The target is ribosomal RNA small subunit methyltransferase A from Orientia.

Target sequence: MIELPTVSQHMKLHKITANKSLGQHFLLDSNICNKIVSVAPNSITGKVVLEVGPGPGGLTRAILAHNPKKLIVIEKDASFIELLHEIPTMPSSKLEVICGDALNFDLSNIESNRIIIISNLPYNIGTQLIVQWLHQISFVEYMIIMLQDEVVERIISNHCSKTYGRITVLAQIVSDVRKCFKVPSRAFNPPPKVDSSVMLVSPKKHQLDRHTIENVQKITKLAFSTRRKKLKNCLSHLLTSINIPDEILNAQLHQRPEQLTPEQYVQLSRILL

Starting minibinder sequence: SLERIIAIAEYMAQIAAYAASLIRKYLDEVGDKVSEEEKRKTVAEYLRNVARVLRRFAKILEKELS

A model of the two together, with the target as the first chain:
Amino acid sequence: MIELPTVSQHMKLHKITANKSLGQHFLLDSNICNKIVSVAPNSITGKVVLEVGPGPGGLTRAILAHNPKKLIVIEKDASFIELLHEIPTMPSSKLEVICGDALNFDLSNIESNRIIIISNLPYNIGTQLIVQWLHQISFVEYMIIMLQDEVVERIISNHCSKTYGRITVLAQIVSDVRKCFKVPSRAFNPPPKVDSSVMLVSPKKHQLDRHTIENVQKITKLAFSTRRKKLKNCLSHLLTSINIPDEILNAQLHQRPEQLTPEQYVQLSRILL
Amino acid sequence: SLERIIAIAEYMAQIAAYAASLIRKYLDEVGDKVSEEEKRKTVAEYLRNVARVLRRFAKILEKELS
């Protein structure tokens, strides 16, 4: 059996080590990388896939093994660009390597109906990237994302939990989210200080329009800024000219922000804005 | 160092062997679904990319040998 040289051997040829100033923690275990890709609800063969922060390409190799039509990788650390270009693909696959900041990459620039995102995200920008992608969910077939466990727990949390917040509502109004498995810090080189988790983000079949999503974001910004207050008090300036039955609104407005479900926030946004 | 030269040469051989196996797999998978002209174009483009990688390591070897 002909096998590709290991990621560690490839890194040694380039004399590459982790850059702590960029928060680099490499996932070099091929079994864990393969497990991440196996979360996919369907085959990625022939699909367009985006990976952010590939580093030396541990997860990149696992994705390429499934013969996507194209894998686009975005890497900020220029020292990995040459190494990434050296990863072999199937002849029917393309690997596109972009040196740059993923926060500046617009999903609409990808020529495809929908894309799959599979990434071990850089933890310093991971939450911001997820928020950006949730606002562009119409370009996404699904996302398989590794982040700090606490961020994943916040995203998947239920109403009334301590971790329920703005990102929870945003993610859950546009997608179905689930935690797939936890990855202990010792699986990385060097180990991060906290454990990581892999989540699957699957867009809902019936998407809210952009205006509705933006209005929910306006309401959750106000609601979660003073979360110990009842919603009536957090949203008082929006209530002055509403001619809606007080009984329905009154029940919701006497709850705290964490007590409303994501669906109730959508309903509220349509009434108030 | 001689150990590094041997490691680079071994890496190049593994890449070439792996690339050849992937070409064989591609041709088997597409079969008659793809024209001979398209197969040749795909394989030629792929081999140009492999050659670029191998030339990069050859330059590294030349530096180690000088």

All structures and outcomes below are computed rather than measured, so real binding may differ.

## Step 1: Lys25

The first change is lysine 25 to leucine, in the binder's first helix, where the lysine rests against the target's Met90. Predicted binding is about flat against the starting design.

Leucine also rests on Met90, so the hydrocarbon stem of lysine probably already supplies what this contact needs. The starting design remains the current lead.

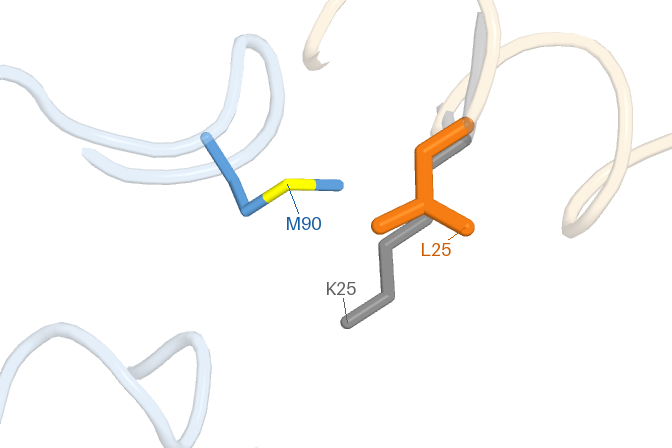
Lysine 25 to leucine beside the target's Met90, with the old side chain gray, the new one orange and the target residue blue. Each close-up shows one of several predicted models, with close polar atoms joined by dashes; the description keeps to bonds found in a majority of the models.

## Step 2: Glu45

In the binder's second helix, Glu45 forms a salt bridge with the target's Lys94. Following a change of glutamate 45 to phenylalanine, the binder is expected to bind about as strongly as before.

Phenylalanine finds no lasting partner on the target. The lost bridge seems to contribute little, as is common for charge pairs exposed to water. The change is not kept.

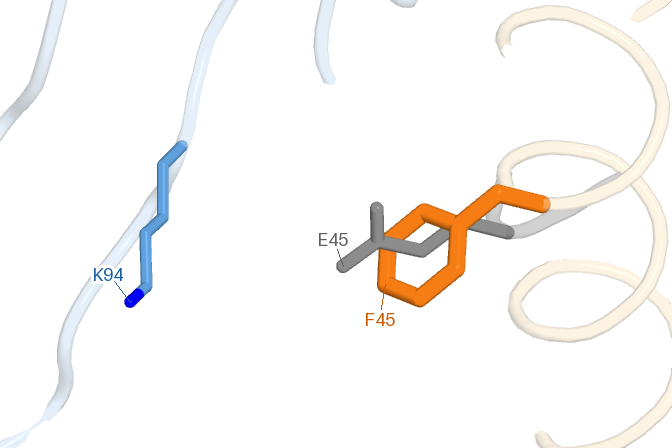
Glutamate 45 to phenylalanine, with the target's Lys94.

## Step 3: Ile15, Val53 and Phe57

This step combines isoleucine 15 to phenylalanine, valine 53 to threonine and phenylalanine 57 to glutamate. Ile15 touches the target's Pro88, and the other two lie against its Glu86. The predicted affinity roughly equals that of the current lead.

Each new residue keeps its predecessor's partner. Glu57 adds a hydrogen bond to the target's His14 but puts a negative charge near Glu86. Elsewhere, binder Tyr11 loses its hydrogen bond to target His10, and binder Gln14 leaves target Pro5. Gains and losses may cancel, and nothing carries forward.

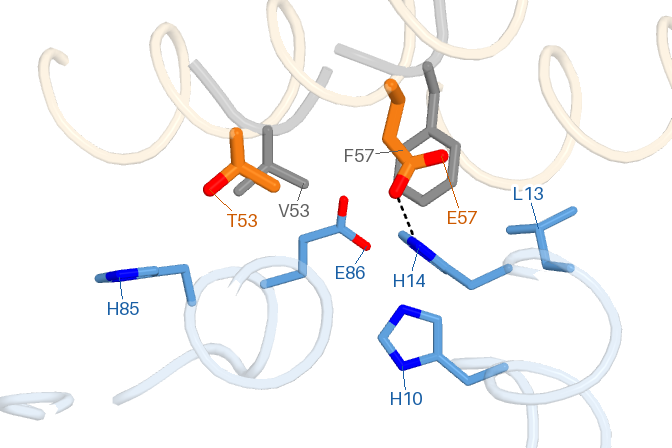
Phenylalanine 57 to glutamate and valine 53 to threonine, with the target's His10, Leu13, His14, His85 and Glu86.

## Step 4: Tyr11, Tyr18 and Tyr46

Next come tyrosine 11 to phenylalanine, tyrosine 18 to arginine and tyrosine 46 to isoleucine. Tyr11 meets the target's Pro5, His10 and Leu13, Tyr18 its Ile2, Leu4 and Pro88, and Tyr46 its loop from Thr89 to Pro91. Tyr11 also hydrogen bonds to His10, and Tyr46 to the Thr89 backbone.

In this variant, modelled recognition of the target is far poorer. The binder cannot be placed reliably, and the set is dropped. Taking broad rings away from nonpolar patches is a plausible cause, though no single change can be blamed.

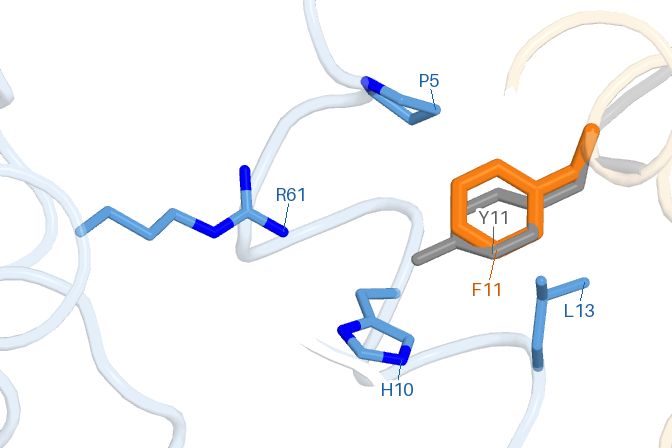
Tyrosine 11 to phenylalanine, laid onto the earlier design's pose, with the target's Pro5, His10, Leu13 and Arg61.

## Step 5: Gln14, Leu22 and Arg56

The changes are glutamine 14 to phenylalanine, leucine 22 to phenylalanine and arginine 56 to tyrosine. Gln14 touches the target's Pro5, Leu22 touches its Met90, and Arg56 forms salt bridges with its Glu82 and Glu86. Set against the current lead, the variant is predicted to bind far more weakly.

No dependable bound structure emerges. The new rings may crowd the interface, and tyrosine cannot replace arginine's positive charge. All three changes are left behind.

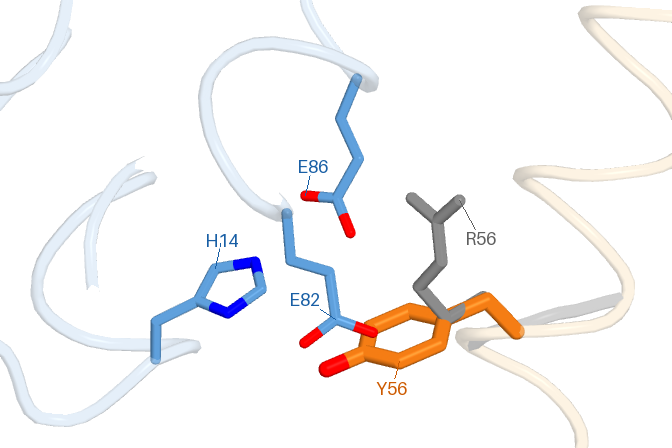
Arginine 56 to tyrosine, laid onto the earlier design's pose, with the target's His14, Glu82 and Glu86.

## Step 6: Ile23

The binder's Ile23 only grazes the target's Pro91. With isoleucine 23 to proline, predicted binding is up on the current lead.

Proline makes the same faint contact, and the differences appear elsewhere. Binder Ile8 now reaches target Leu13, Tyr11 reaches target Gln9, and Tyr18 reaches target Glu3, while Tyr46 loses its hydrogen bond to the target's Thr89 backbone. Proline tends to bend or break helices, so it may alter how the first helix sits. This variant becomes the current lead.

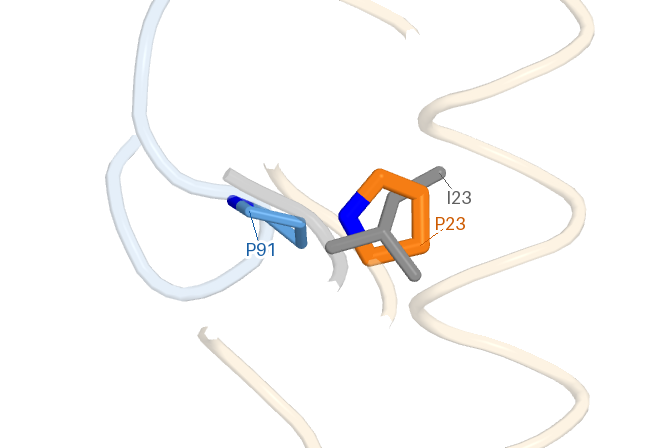
Isoleucine 23 to proline, with the target's Pro91.

## Step 7: Tyr18, Tyr46 and Phe57

This step brings tyrosine 18 to aspartate, tyrosine 46 to valine and phenylalanine 57 to leucine. In the current lead, Tyr18 covers the target's Ile2, Glu3, Leu4 and Pro88, Tyr46 its Pro91, and Phe57 its Leu13 and Glu86. The computed affinity trails the lead's by a wide margin.

The new contacts are uncertain. Each change trades a ring for something smaller, and aspartate brings charge to a largely nonpolar patch, so lost hydrophobic contact is a likely factor. The lead stands.

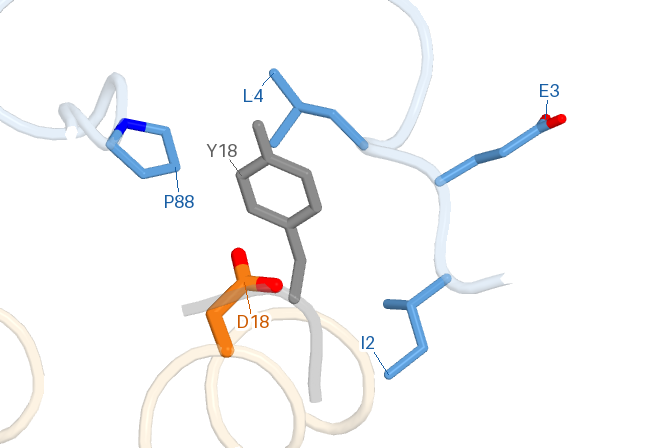
Tyrosine 18 to aspartate, laid onto the earlier design's pose, with the target's Ile2, Glu3, Leu4 and Pro88.

## Step 8: Thr42

Here the change is threonine 42 to tyrosine, where the binder's second helix meets the target's Pro91. In this variant, predicted recognition is much poorer.

The binder has no well-defined position on the target. A space that suits compact threonine may simply be too small for tyrosine, and Thr42 stays.

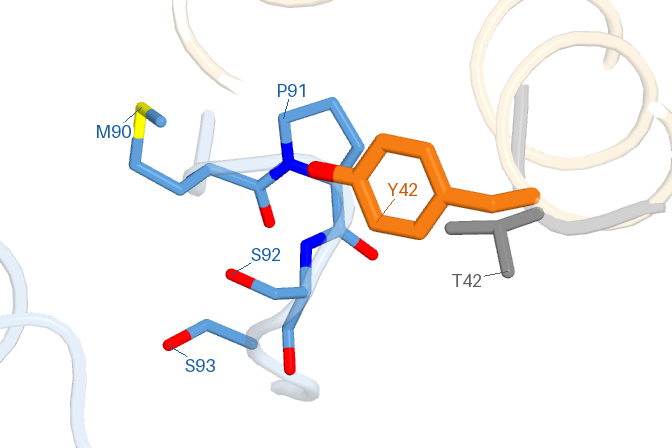
Threonine 42 to tyrosine, laid onto the earlier design's pose, with the target's Met90, Pro91, Ser92 and Ser93.

## Step 9: Tyr26

Changing tyrosine 26 to arginine replaces a binder ring that lies against the target's Pro91 and Ser92. The variant is expected to bind far more weakly than the current lead.

Where arginine would sit is unresolved. Aromatic rings stack well on proline, and a flexible, charged chain is probably a poor substitute. The change is discarded.

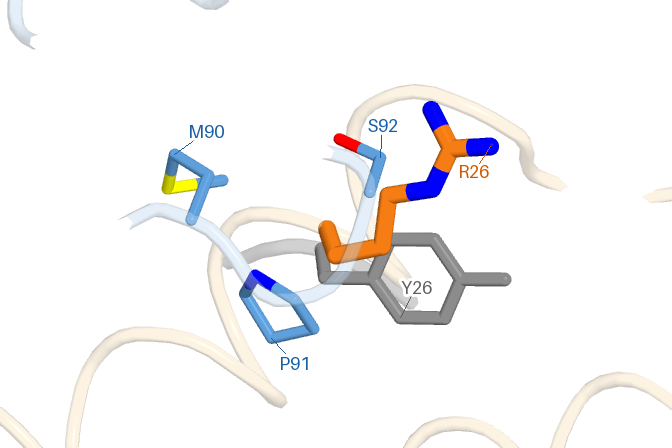
Tyrosine 26 to arginine, laid onto the earlier design's pose, with the target's Met90, Pro91 and Ser92.

## Step 10: Leu22

Now comes leucine 22 to tyrosine, at the binder's contact with the target's Met90. So how does it compare with the current lead? Its predicted binding is much weaker.

The modelled complex is too uncertain to read contacts from, but tyrosine's bulk, flat shape or hydroxyl could each suit this spot poorly. Leu22 stays.

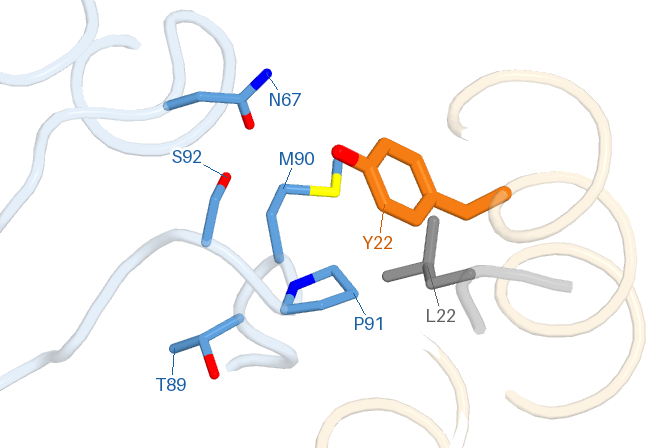
Leucine 22 to tyrosine, with the target's Asn67 and Thr89 through Ser92.

## Step 11: Ser21

The binder's Ser21 just brushes the target's Ile2. With serine 21 to asparagine, predicted binding is down against the current lead.

The binder's placement becomes unreliable. A larger polar group may be awkward beside nonpolar Ile2, although so faint a contact explains little. The lead keeps its serine.

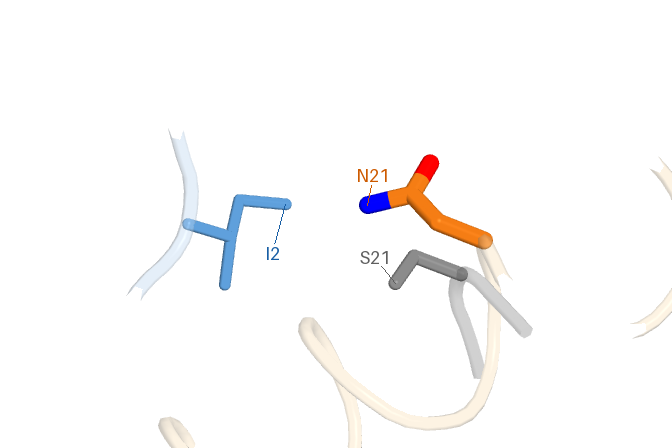
Serine 21 to asparagine, with the target's Ile2.

## Step 12: Leu22 revisited

Leucine 22 to phenylalanine, part of step 5, now appears alone, again replacing a side chain that rests on the target's Met90. Following this change, the binder is predicted to bind far more weakly.

No clear binding arrangement is found, and the change is dropped. Since phenylalanine and tyrosine both fare badly, the ring is a likelier problem than the hydroxyl. This change could account for step 5, though that does not clear the other two made there.

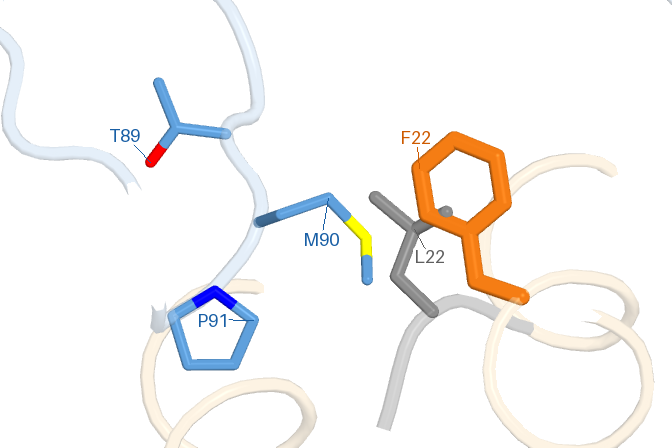
Leucine 22 to phenylalanine, with the target's Thr89, Met90 and Pro91.

## Step 13: Tyr26 revisited

Tyrosine 26 to leucine puts a branched, nonpolar side chain where the binder's ring meets the target's Pro91 and Ser92. The expected affinity falls far short of the current lead's.

Leucine's contacts cannot be assigned. Together with the arginine result, this suggests that the site needs tyrosine's broad, flat shape more than hydrophobicity alone. Tyr26 stays.

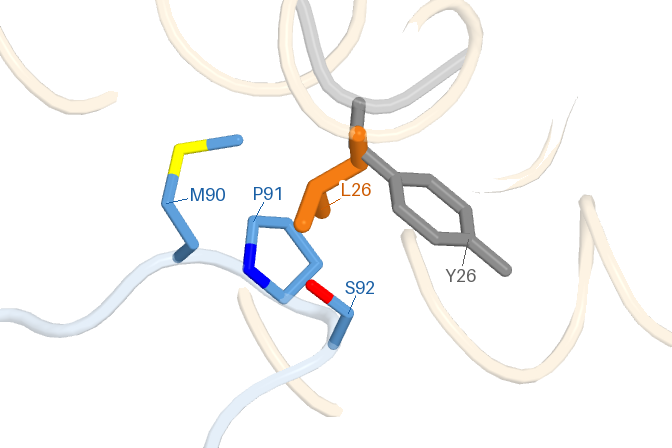
Tyrosine 26 to leucine, laid onto the earlier design's pose, with the target's Met90, Pro91 and Ser92.

## Step 14: Ala16

The change is alanine 16 to valine, at a position in the binder's first helix with no consistent target contact. In this variant, modelled recognition is far better.

Valine does not engage the target either, but its neighbours shift. Binder Met12 gains target Leu13, and binder Ile15 gains target Pro5 and His10. Meanwhile, binder Tyr11 stops leaning on His10 and Leu13, and binder Arg4 loses its hydrogen bond to the Leu13 backbone. These trades do not explain so large a gain, which may reflect altered packing within the binder. The variant becomes the current lead.

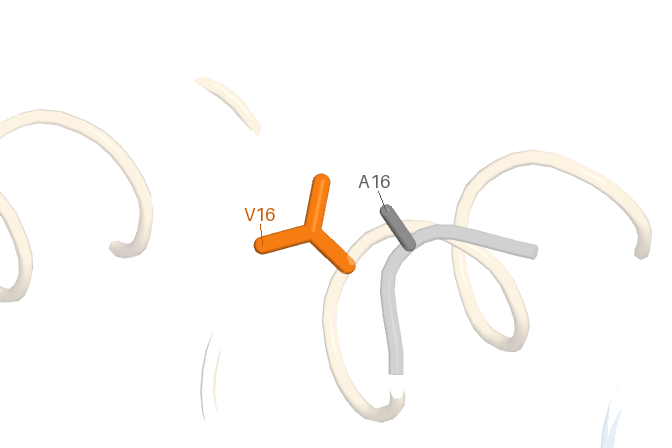
Alanine 16 to valine, with no target residue near enough to draw.

## Step 15: Glu29, Val53 and Phe57

This step joins glutamate 29 to aspartate, valine 53 to glutamate and phenylalanine 57 to leucine. Glu29 skims the target's Met90, Val53 touches its Glu86, and Phe57 spans its Leu13 and Glu86. Next to the current lead, the variant is predicted to bind far more weakly.

There is no trustworthy complex to inspect. Glu53 may repel the target's Glu86, and leucine may underfill the ring's space, but the effects cannot be separated. None is kept.

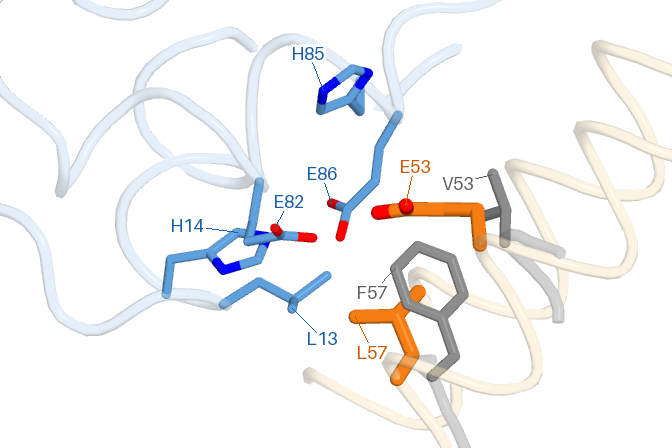
Phenylalanine 57 to leucine and valine 53 to glutamate, laid onto the earlier design's pose, with the target's Leu13, His14, Glu82, His85 and Glu86.

## Step 16: Ala7, Ile15 and Val53

The changes are alanine 7 to phenylalanine, isoleucine 15 to phenylalanine and valine 53 to isoleucine. Ala7 has no regular target partner, Ile15 touches the target's Pro5 and His10, and Val53 touches its Glu86. With all three on the binder, predicted binding is up on the current lead.

Phe7 reaches the target's Gln9, Lys12 and Leu13, Phe15 spans its Leu4, Pro5 and Pro88, and Ile53 stays on Glu86. The binder's Arg4 and Tyr11 recover what they lost in step 14, while Met12 leaves target Leu13 and Tyr46 loses its on-and-off hydrogen bond to target Thr89. Added nonpolar contact probably helps, though no change can take sole credit. All three carry forward.

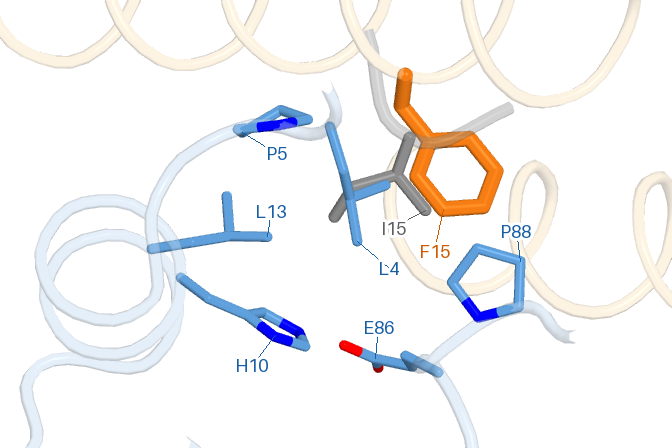
Isoleucine 15 to phenylalanine, with the target's Leu4, Pro5, His10, Leu13, Glu86 and Pro88.

## What the predictions favor

The best design overall comes from step 16. It carries Phe7, Phe15, Val16, Pro23 and Ile53, and is predicted to bind far better than the start, with a confidently modelled interface.

Final sequence: SLERIIFIAEYMAQFVAYAASLPRKYLDEVGDKVSEEEKRKTVAEYLRNVARILRRFAKILEKELS

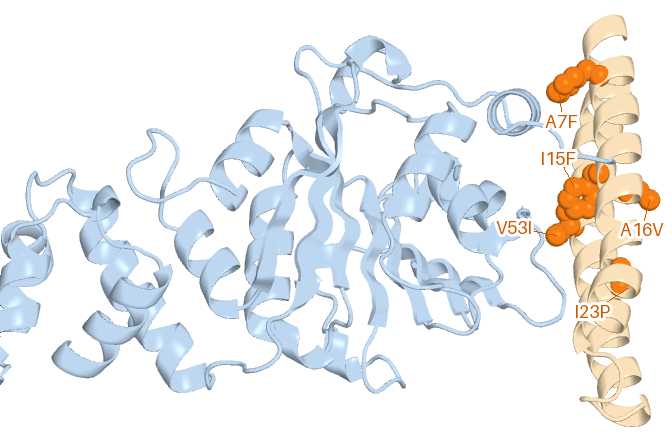
The final complex, with the target pale blue, the binder pale orange and side chains that differ from the start as orange spheres.

The predictions favor an aromatic face on the binder's first helix: Phe7, Tyr11, Phe15 and Tyr18 cover the target's N-terminal stretch and Pro88. The target's Met90 to Ser92 loop looks especially selective, preferring leucine at binder position 22, tyrosine at 26 and compact threonine at 42, with Tyr46 alongside. Around the target's Glu86, the best design offers nonpolar Ile53 and Phe57 and positive Arg56. The evidence for these three, Tyr46 and the aromatic face comes only from combined changes.

Val16 and Pro23 are each favored despite little or no target contact, while binder positions 25 and 45 tolerate the replacements tried. The predictions argue against rings at 22 or 42, asparagine at 21, losing the ring at 26, and stripping several aromatic contacts at once.